Edits to a nanobody against a bacterial nucleotidyltransferase domain-containing protein

An arginine on a helix of the target, a bacterial nucleotidyltransferase domain-containing protein, is the most distinctive residue of the site examined here. It puts a positive charge beside a nonpolar patch of leucine and proline, with polar loops nearby. The binder is a 116-residue nanobody (VHH). Nothing here is measured in a laboratory: the structures are computed, and each effect is called from the predicted interface.

Target sequence: MAEKRTSIKKIAQTYVAALKKSHIHVLKAYLFGSYAQHRFSENSDIDIAIVSNDFSGNRFSDRRLIVPLRRSIDKRIDPLPYRPEDFNESDPLVSAILKTGIQIDQ

Starting binder sequence: EVKLVESGGGLVQPGGSLRLSCAASGSTGIINLMGWYRQTPGKQRDLVADIFSIGLTFYGDSVKGRFTISRDNTKNTVYLQMNSLKPEDTAVYYCYGVKKRSGDYWGQGTQVTVSS

A model of the two together, with the target as the first chain:
């Protein structure tokens, strides 16, 4: 459990590094969902919230900038792009991320 | 205003080759992701290939090994070399670009027809 969670954190850190290498300025990143809450199986998605001013707010194009970068890292990564102004506690998912998520070091 | 202009489409026999080009104009900076989607009548646009400004590439499964994407960052131009073409590659090919902060852009499309 602790070793597997540490491995998942390292995968998330590697993904954030890849975003930065591709010139996405990451303000904040959070691991959330089943891996953050110790309720995961080996088929669970690795849910990562990415906060950046480099997103336009268009879901399709924002995902095109970040989803392909998982391919060389881990196909379970499911990134969720946020602009900073959308990453606030009025959104129930963001509130849950801030309460139970694991912030990823940059 | 960013505009994407495709060229290089046409009619080719099965087993043949085509090279598509797409030039971006009106951008004051690099276009972070450039690539190609294709569409047949009545279907959604499918990813063919894309390439990041840092050189990272991704290919749809049906074209991997046959198509090669490349780009010239100094010209904001993307190229698609299509080899070993098959009738199922027949489609309208759209250039696609994403510039961070700005969103996405689509070209007008160029017809590729693979027929004997």
């Amino acid at each position: 459990m602790a070793e597997k969670r540490t491995s998942i954190k390292k995968i998330a850190q590697t993904y954030v590094a890849a975003l930065k290498k591709s010139h996405i300025h990451v303000l904040k990143a959070y691991l959330f969902g089943s891996y953050a809450q110790h309720r995961f199986s080996e088929n669970s998605d690795i849910d990562i919230a990415i906060v950046s001013n480099d997103f336009s707010g268009n879901r399709f194009s924002d995902r095109r900038l970040i989803v392909p970068l998982r391919r060389s890292i881990d196909k379970r990564i499911d990134p969720l792009p946020y602009r900073p102004e959308d990453f606030n506690e009025s959104d129930p998912l963001v509130s849950a991320i801030l309460k139970t998520g694991i912030q990823i070091d940059q | 205003e960013v505009k994407l202009v495709e060229s290089g489409g046409g009619l080719v026999q099965p087993g043949g080759s085509l090279r598509l080009s797409c030039a971006a104009s009106g951008s004051t900076g690099i276009i972070n992701l450039m690539g190609w989607y294709r569409q047949t009548p009545g279907k959604q646009r499918d990813l063919v290939a894309d390439i990041f400004s840092i050189g990272l590439t991704f290919y749809g499964d049906s074209v991997k090994g046959r198509f090669t994407i490349s780009r010239d960052n100094t010209k904001n131009t993307v190229y698609l070399q299509m080899n070993s073409l098959k009738p199922e590659d027949t489609a309208v090919y759209y250039c696609y670009g994403v510039k961070k902060r700005s969103g996405d852009y689509w070209g007008q499309g160029t017809q590729v027809t693979v027929s004997s």

Residues are numbered sequentially along each chain, not by an antibody scheme. In the starting model, binder Tyr37, Asp50, Leu33 and Tyr96 surround that arginine, target Arg64. In the binder's CDR2, Phe52 rests on target Leu65 and Pro68, and Phe58 on target Arg71. In CDR3, Lys100 and Arg101 meet the target loops around His23 and Asp54. All edits are in the binder, and each design is built on and compared with the reference, the best design up to that point.

Design 1. Engineered into the starting binder, Ile54Thr is predicted to preserve binding to the target. Ile54, in CDR2, lies against target Ser22, whereas the smaller, polar threonine only grazes target His23. The nonpolar contact with the serine apparently contributes little. The reference is unchanged.

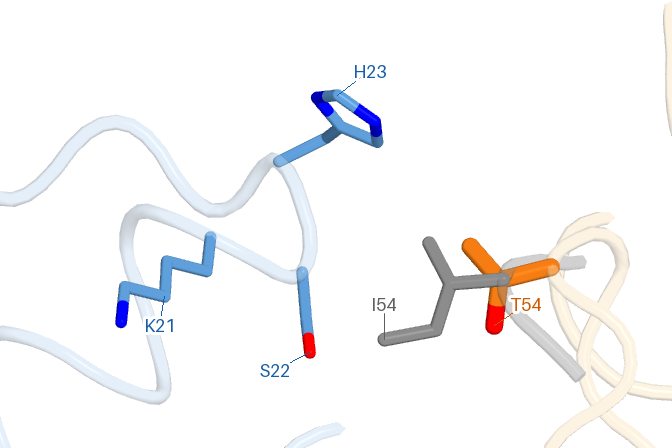
Ile54Thr near target Lys21, Ser22 and His23, with the old side chain in gray, the new one in orange and target residues in blue. In every panel, a dashed line is a polar contact in that particular model; the discussion ignores those that don't recur across predictions.

Design 2. Introduced together, Phe52Tyr/Ile54Thr/Thr57Asn give an improved predicted affinity. Phe52 offers only a nonpolar ring to target Leu65 and Pro68; Tyr52 lies against Pro68 and Leu69 and hydrogen-bonds to the Leu65 backbone. Thr54 skims target residues 21 to 23, and binder position 57 has no stable contact before or after. Around target Arg64, the salt bridge passes from binder Asp50 to Asp104, and Val98 replaces Leu33 as a contact. A ring that also carries a hydroxyl is a plausible source of the gain, since Ile54Thr alone is neutral, but no design isolates it. All three edits enter the reference.

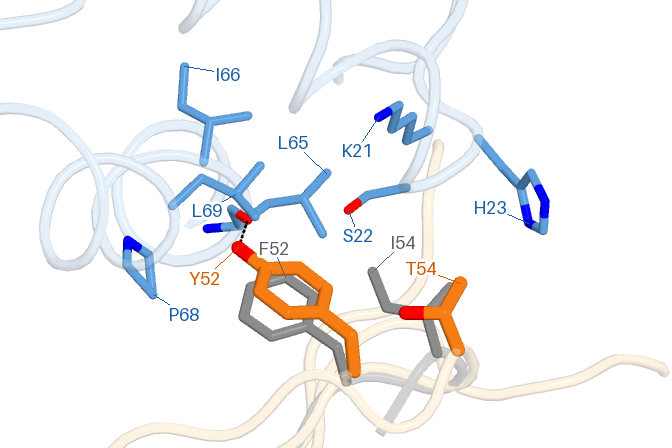
Phe52Tyr and Ile54Thr with target Lys21 to His23, Leu65, Pro68 and Leu69.

Design 3. According to the prediction, Val98Tyr makes the binder worse at holding the target. Val98, in CDR3, sits against target Arg64 and Leu65. Tyrosine keeps Leu65 but leaves Arg64, reaching target Ser61 and hydrogen-bonding to Asp62 and the Ser56 backbone. The new bonds do not translate into a gain, perhaps because this spot suits a compact nonpolar side chain. Valine stays.

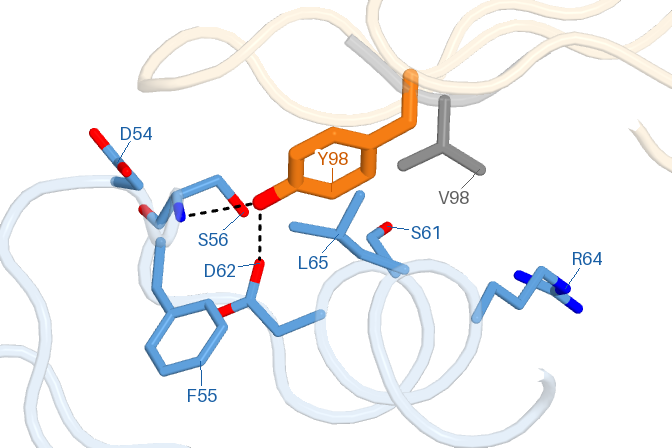
Val98Tyr with target Ser56, Ser61, Asp62, Arg64 and Leu65.

Design 4. For Val98Arg, the computed call is far worse. The variant cannot be placed on the target with confidence, so its contacts are unknown. Arginine would bring a long, positive side chain next to target Arg64 and Leu65. As with tyrosine, bulk may be the problem, here compounded by charge repulsion. The edit is dropped.

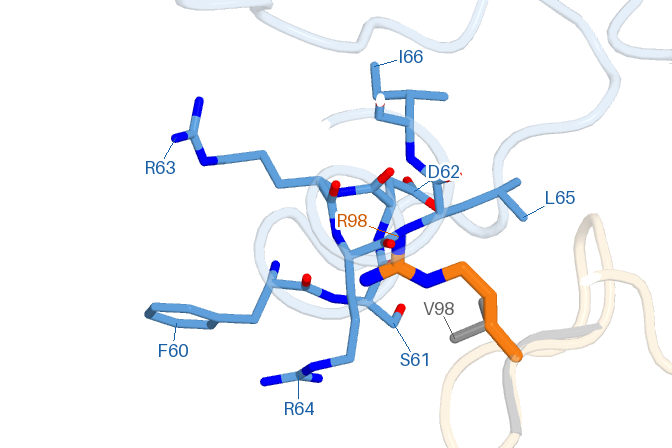
Val98Arg laid onto the earlier design's pose, beside target residues Phe60 to Ile66.

Design 5. The predicted affinity of the Asp50Trp/Arg101Asn/Gly103Ser variant decreases sharply, and no reliable complex emerges. In the reference, binder Asp50 lightly contacts target Pro68 and Arg71, Arg101 hydrogen-bonds to the backbone of target Asn53 and Asp54, and Gly103 brushes target Ser56 and Ser61. Replacing a small acid with a bulky ring near the target's arginines could be costly, but the three effects cannot be separated. None of the edits is kept.

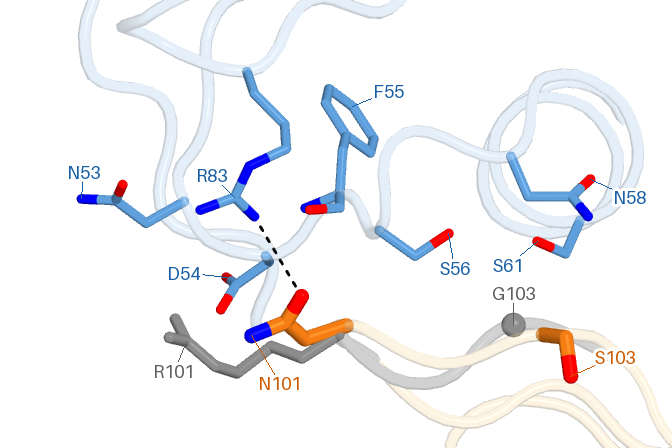
Arg101Asn and Gly103Ser with target Asn53 to Ser56, Asn58, Ser61 and Arg83.

Design 6. Arg101Gly likely makes the binder neither tighter nor looser than the reference. Glycine gives up the hydrogen bond to target Asn53 and the side-chain contact with target Asp54, but keeps the backbone-to-backbone bond with Asp54. It also removes a positive charge near target Arg83. Either the main chain does the useful work here, or the lost contacts and the relieved repulsion cancel. The reference keeps Arg101.

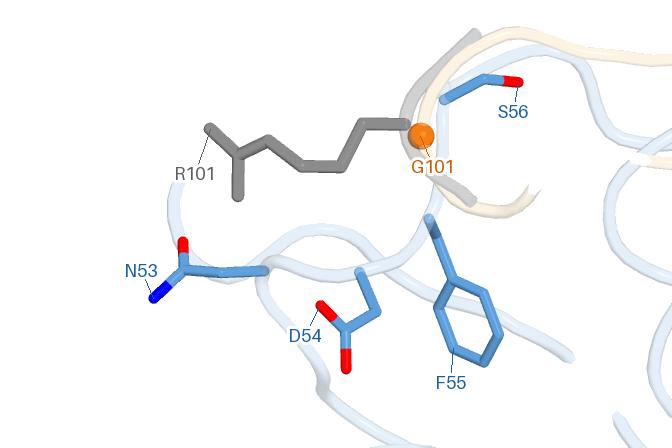
Arg101Gly beside the target loop from Asn53 to Ser56.

Design 7. Engineered into the reference, Tyr96Gln is predicted to tighten binding. Tyr96, at the base of CDR3, leans on target Arg64, while glutamine only brushes Arg64 and Phe60. Binder Val98 and Asp104 also lose their contacts with Arg64, and Leu33 its contact with target Leu65. An amide can accept a hydrogen bond from arginine, but these contacts do not explain the gain. Gln96 is carried forward.

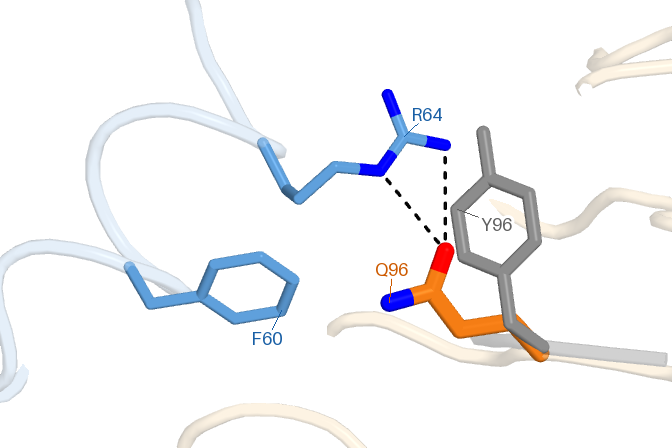
Tyr96Gln with target Phe60 and Arg64.

Design 8. Introduced into the binder, Leu33Arg gives a severely compromised predicted affinity. Leu33, in CDR1, lies loosely against target Arg64, Leu65 and Pro68, and with arginine the modelled binding mode becomes uncertain. A longer, positive side chain presumably fits poorly between a nonpolar patch and a like charge, so even a lightly engaged position can be restrictive. Leucine stays.

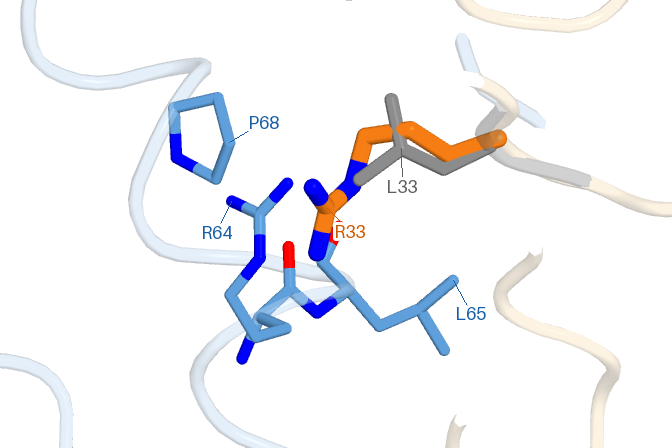
Leu33Arg laid onto the earlier design's pose, near target Arg64, Leu65 and Pro68.

Design 9. According to the prediction, Leu56Ser makes the binder no better or worse at holding the target. This CDR2 leucine grazes target Ser22 and Leu69, and serine makes no lasting contact. Nearby, binder Asp50 gains a salt bridge to target Arg71, while binder Tyr59 loses its backbone bond to that residue. Position 56 appears peripheral, and the reference is unchanged.

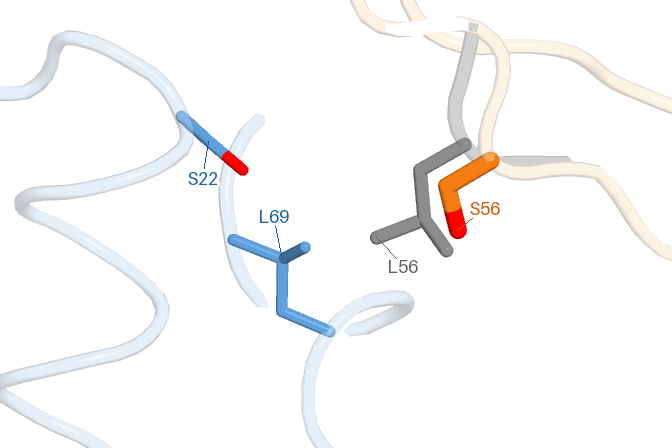
Leu56Ser with target Ser22 and Leu69.

Design 10. For Asp50Gly/Phe58Leu/Asp104Leu, the computed call is far worse. Binder Asp50 is in light contact with target Pro68, and glycine touches nothing consistently. Leu58 keeps the phenylalanine's contact with Pro68 but not with Arg71. Leu104 extends the aspartate's contact with target Ser61 to Phe60 and Arg64, while binder Tyr52 comes away from Pro68. Removing two acids and a ring from a face that meets arginines may explain the loss, though no single edit can be blamed. All are discarded.

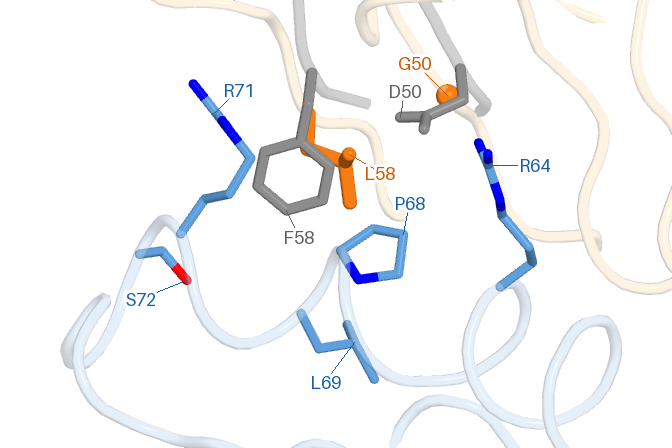
Phe58Leu and Asp50Gly with target Arg64, Pro68, Leu69, Arg71 and Ser72.

Design 11. The predicted affinity of the Gln96Trp variant is maintained. Tryptophan settles against target Arg64, which glutamine only brushes in the reference. Indole rings pair well with arginine, and the tolerance of one here suggests that the earlier gain from replacing tyrosine is not simply a matter of size. The reference keeps Gln96.

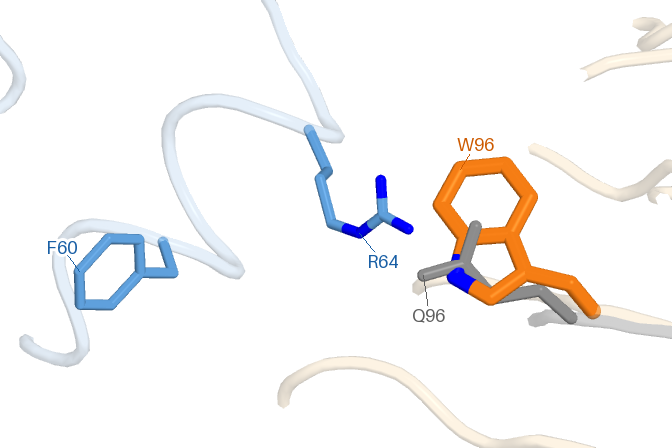
Gln96Trp with target Phe60 and Arg64.

Design 12. Leu33Tyr/Arg101Gly/Asp104Thr likely makes the binder looser than the reference. Tyr33 rests on target Pro68, in place of leucine's light contacts with Arg64, Leu65 and Pro68. Gly101 again keeps only the backbone bond to target Asp54, and Thr104 hydrogen-bonds to target Ser61, which the aspartate simply lies against. Because Arg101Gly is neutral on an earlier reference, the added bulk at 33 or the lost charge at 104 is the likelier cause. The edits are not kept.

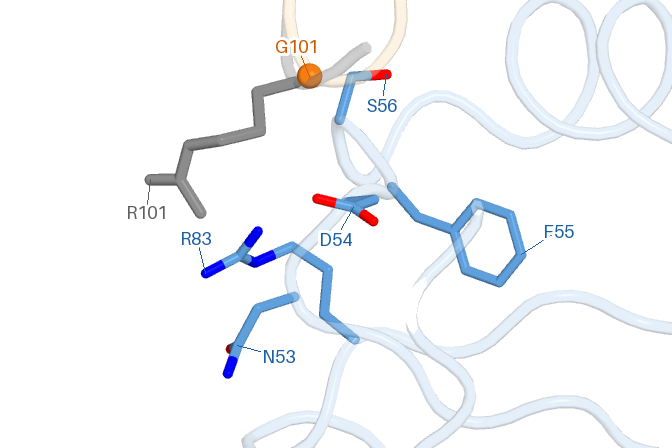
Arg101Gly with target Asn53 to Ser56 and Arg83.

Design 13. Engineered into the reference, Asn32Pro/Lys100Ala/Gly103Ala is predicted to loosen binding greatly, leaving no dependable model of the complex. In the reference, binder Lys100 forms a salt bridge with target Asp54, hydrogen-bonds to the His23 backbone and lies against Ile24; alanine can make neither polar interaction. Binder Asn32 only skims target Leu65, and Gly103 target Ser56 and Ser61. The missing lysine is a plausible cause, but adding proline or removing glycine could also reshape the binder's loops. The reference stands.

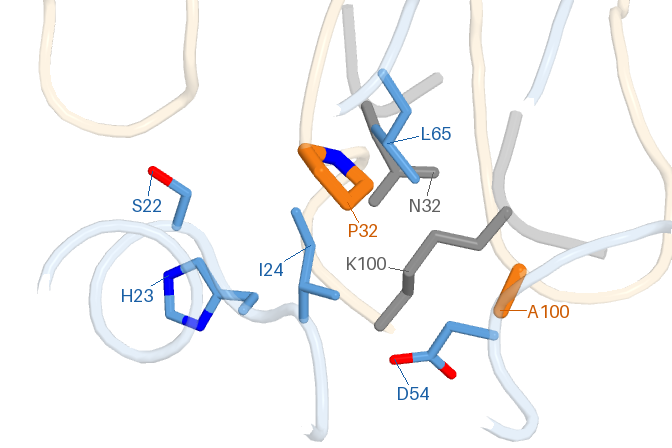
Lys100Ala and Asn32Pro with target Ser22, His23, Ile24, Asp54 and Leu65.

Design 14. Introduced into the binder, Phe58Trp gives an improved predicted affinity. Phe58 spans target Pro68 and Arg71, whereas tryptophan concentrates on Arg71. Binder Asp50 gains a salt bridge to Arg71, and binder Leu47 and Val98 close on target Arg64, although Tyr59 loses its backbone bond to Arg71. The broader, electron-rich ring probably makes a better cation–π partner for the arginine. Trp58 joins the reference.

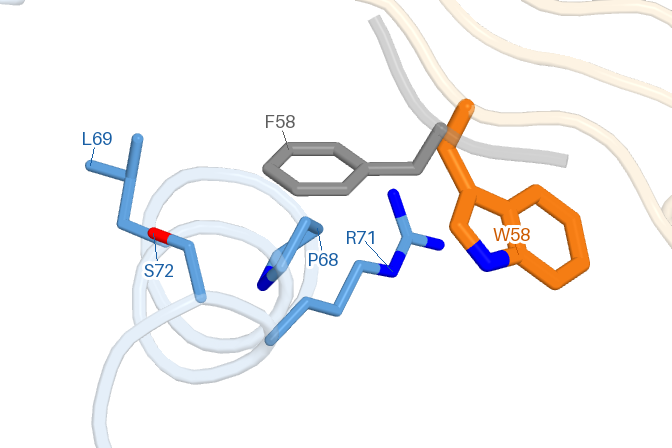
Phe58Trp with target Pro68, Leu69, Arg71 and Ser72.

Design 15. According to the prediction, Gly103Arg makes the binder worse at holding the target. The glycine lies lightly against target Ser56 and Ser61; arginine reaches target Asn58, and binder Asp104 gains contact with Phe60 and hydrogen bonds to Ser61. These added contacts do not account for the decline, which may reflect a CDR3 conformation that favors glycine. Gly103 stays.

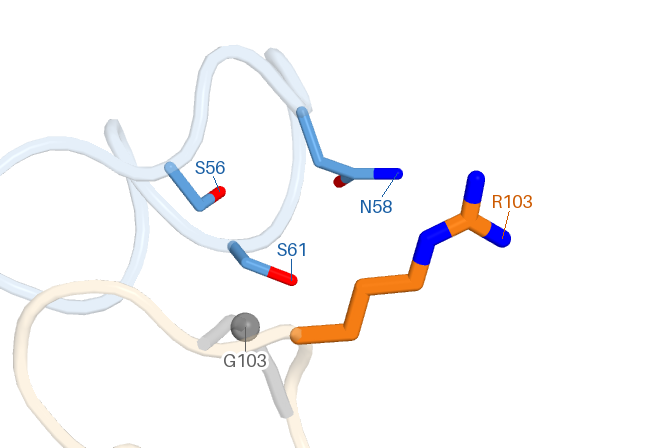
Gly103Arg with target Ser56, Asn58 and Ser61.

Design 16. For Ser102His, the computed call is no difference. Serine and histidine alike only graze target Ser56, so this CDR3 side chain probably lies at the margin of the interface. The edit is not adopted.

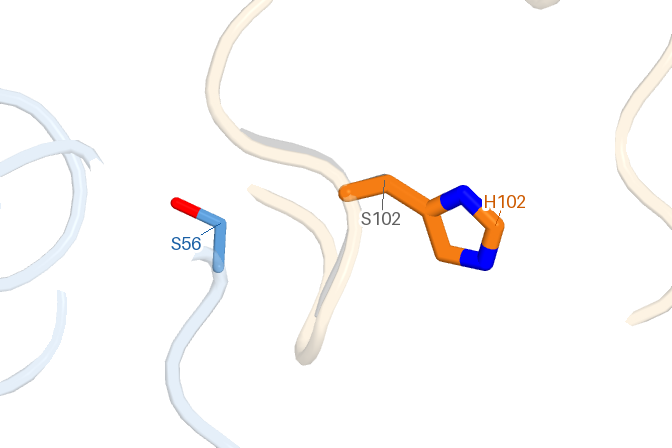
Ser102His beside target Ser56.

The best design overall is design 14, which carries Phe52Tyr/Ile54Thr/Thr57Asn/Phe58Trp/Tyr96Gln. It is predicted to bind far better than the starting nanobody, with a confidently modelled interface.

Final binder sequence: EVKLVESGGGLVQPGGSLRLSCAASGSTGIINLMGWYRQTPGKQRDLVADIYSTGLNWYGDSVKGRFTISRDNTKNTVYLQMNSLKPEDTAVYYCQGVKKRSGDYWGQGTQVTVSS

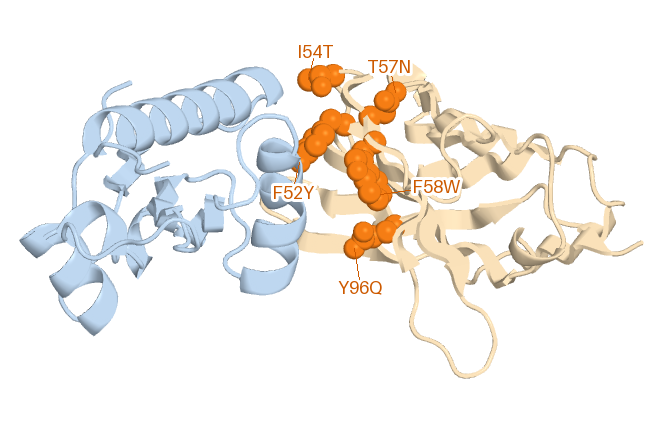
The final complex, with the target in pale blue, the binder in pale orange and side chains that differ from the start as orange spheres.

The predictions favor a binder that accommodates the target's two arginines and the nonpolar patch between them. In the final model, binder Asp50 forms salt bridges with both Arg64 and Arg71, while Tyr37 and Gln96 hydrogen-bond to Arg64; tryptophan serves about as well as glutamine at 96. Target Arg71 is best met by a broad aromatic ring, Trp58. For target Leu65, Pro68 and Leu69, the favored arrangement has Tyr52, which combines ring contact with a backbone hydrogen bond, and aliphatic Leu33 and Val98 next to Arg64. At the target's Asp54 loop, it has a positive Lys100 and a backbone bond from position 101. Support for Asp50, Tyr52, Lys100 and Asp104 comes only from modelled contacts and combined edits.

The predictions disfavor arginine at binder positions 33, 98 and 103, tyrosine at 98, and the combinations that remove Asp50, Lys100 or Asp104. Binder positions 54, 56, 101 and 102 tolerate the single edits tried, with no predicted gain.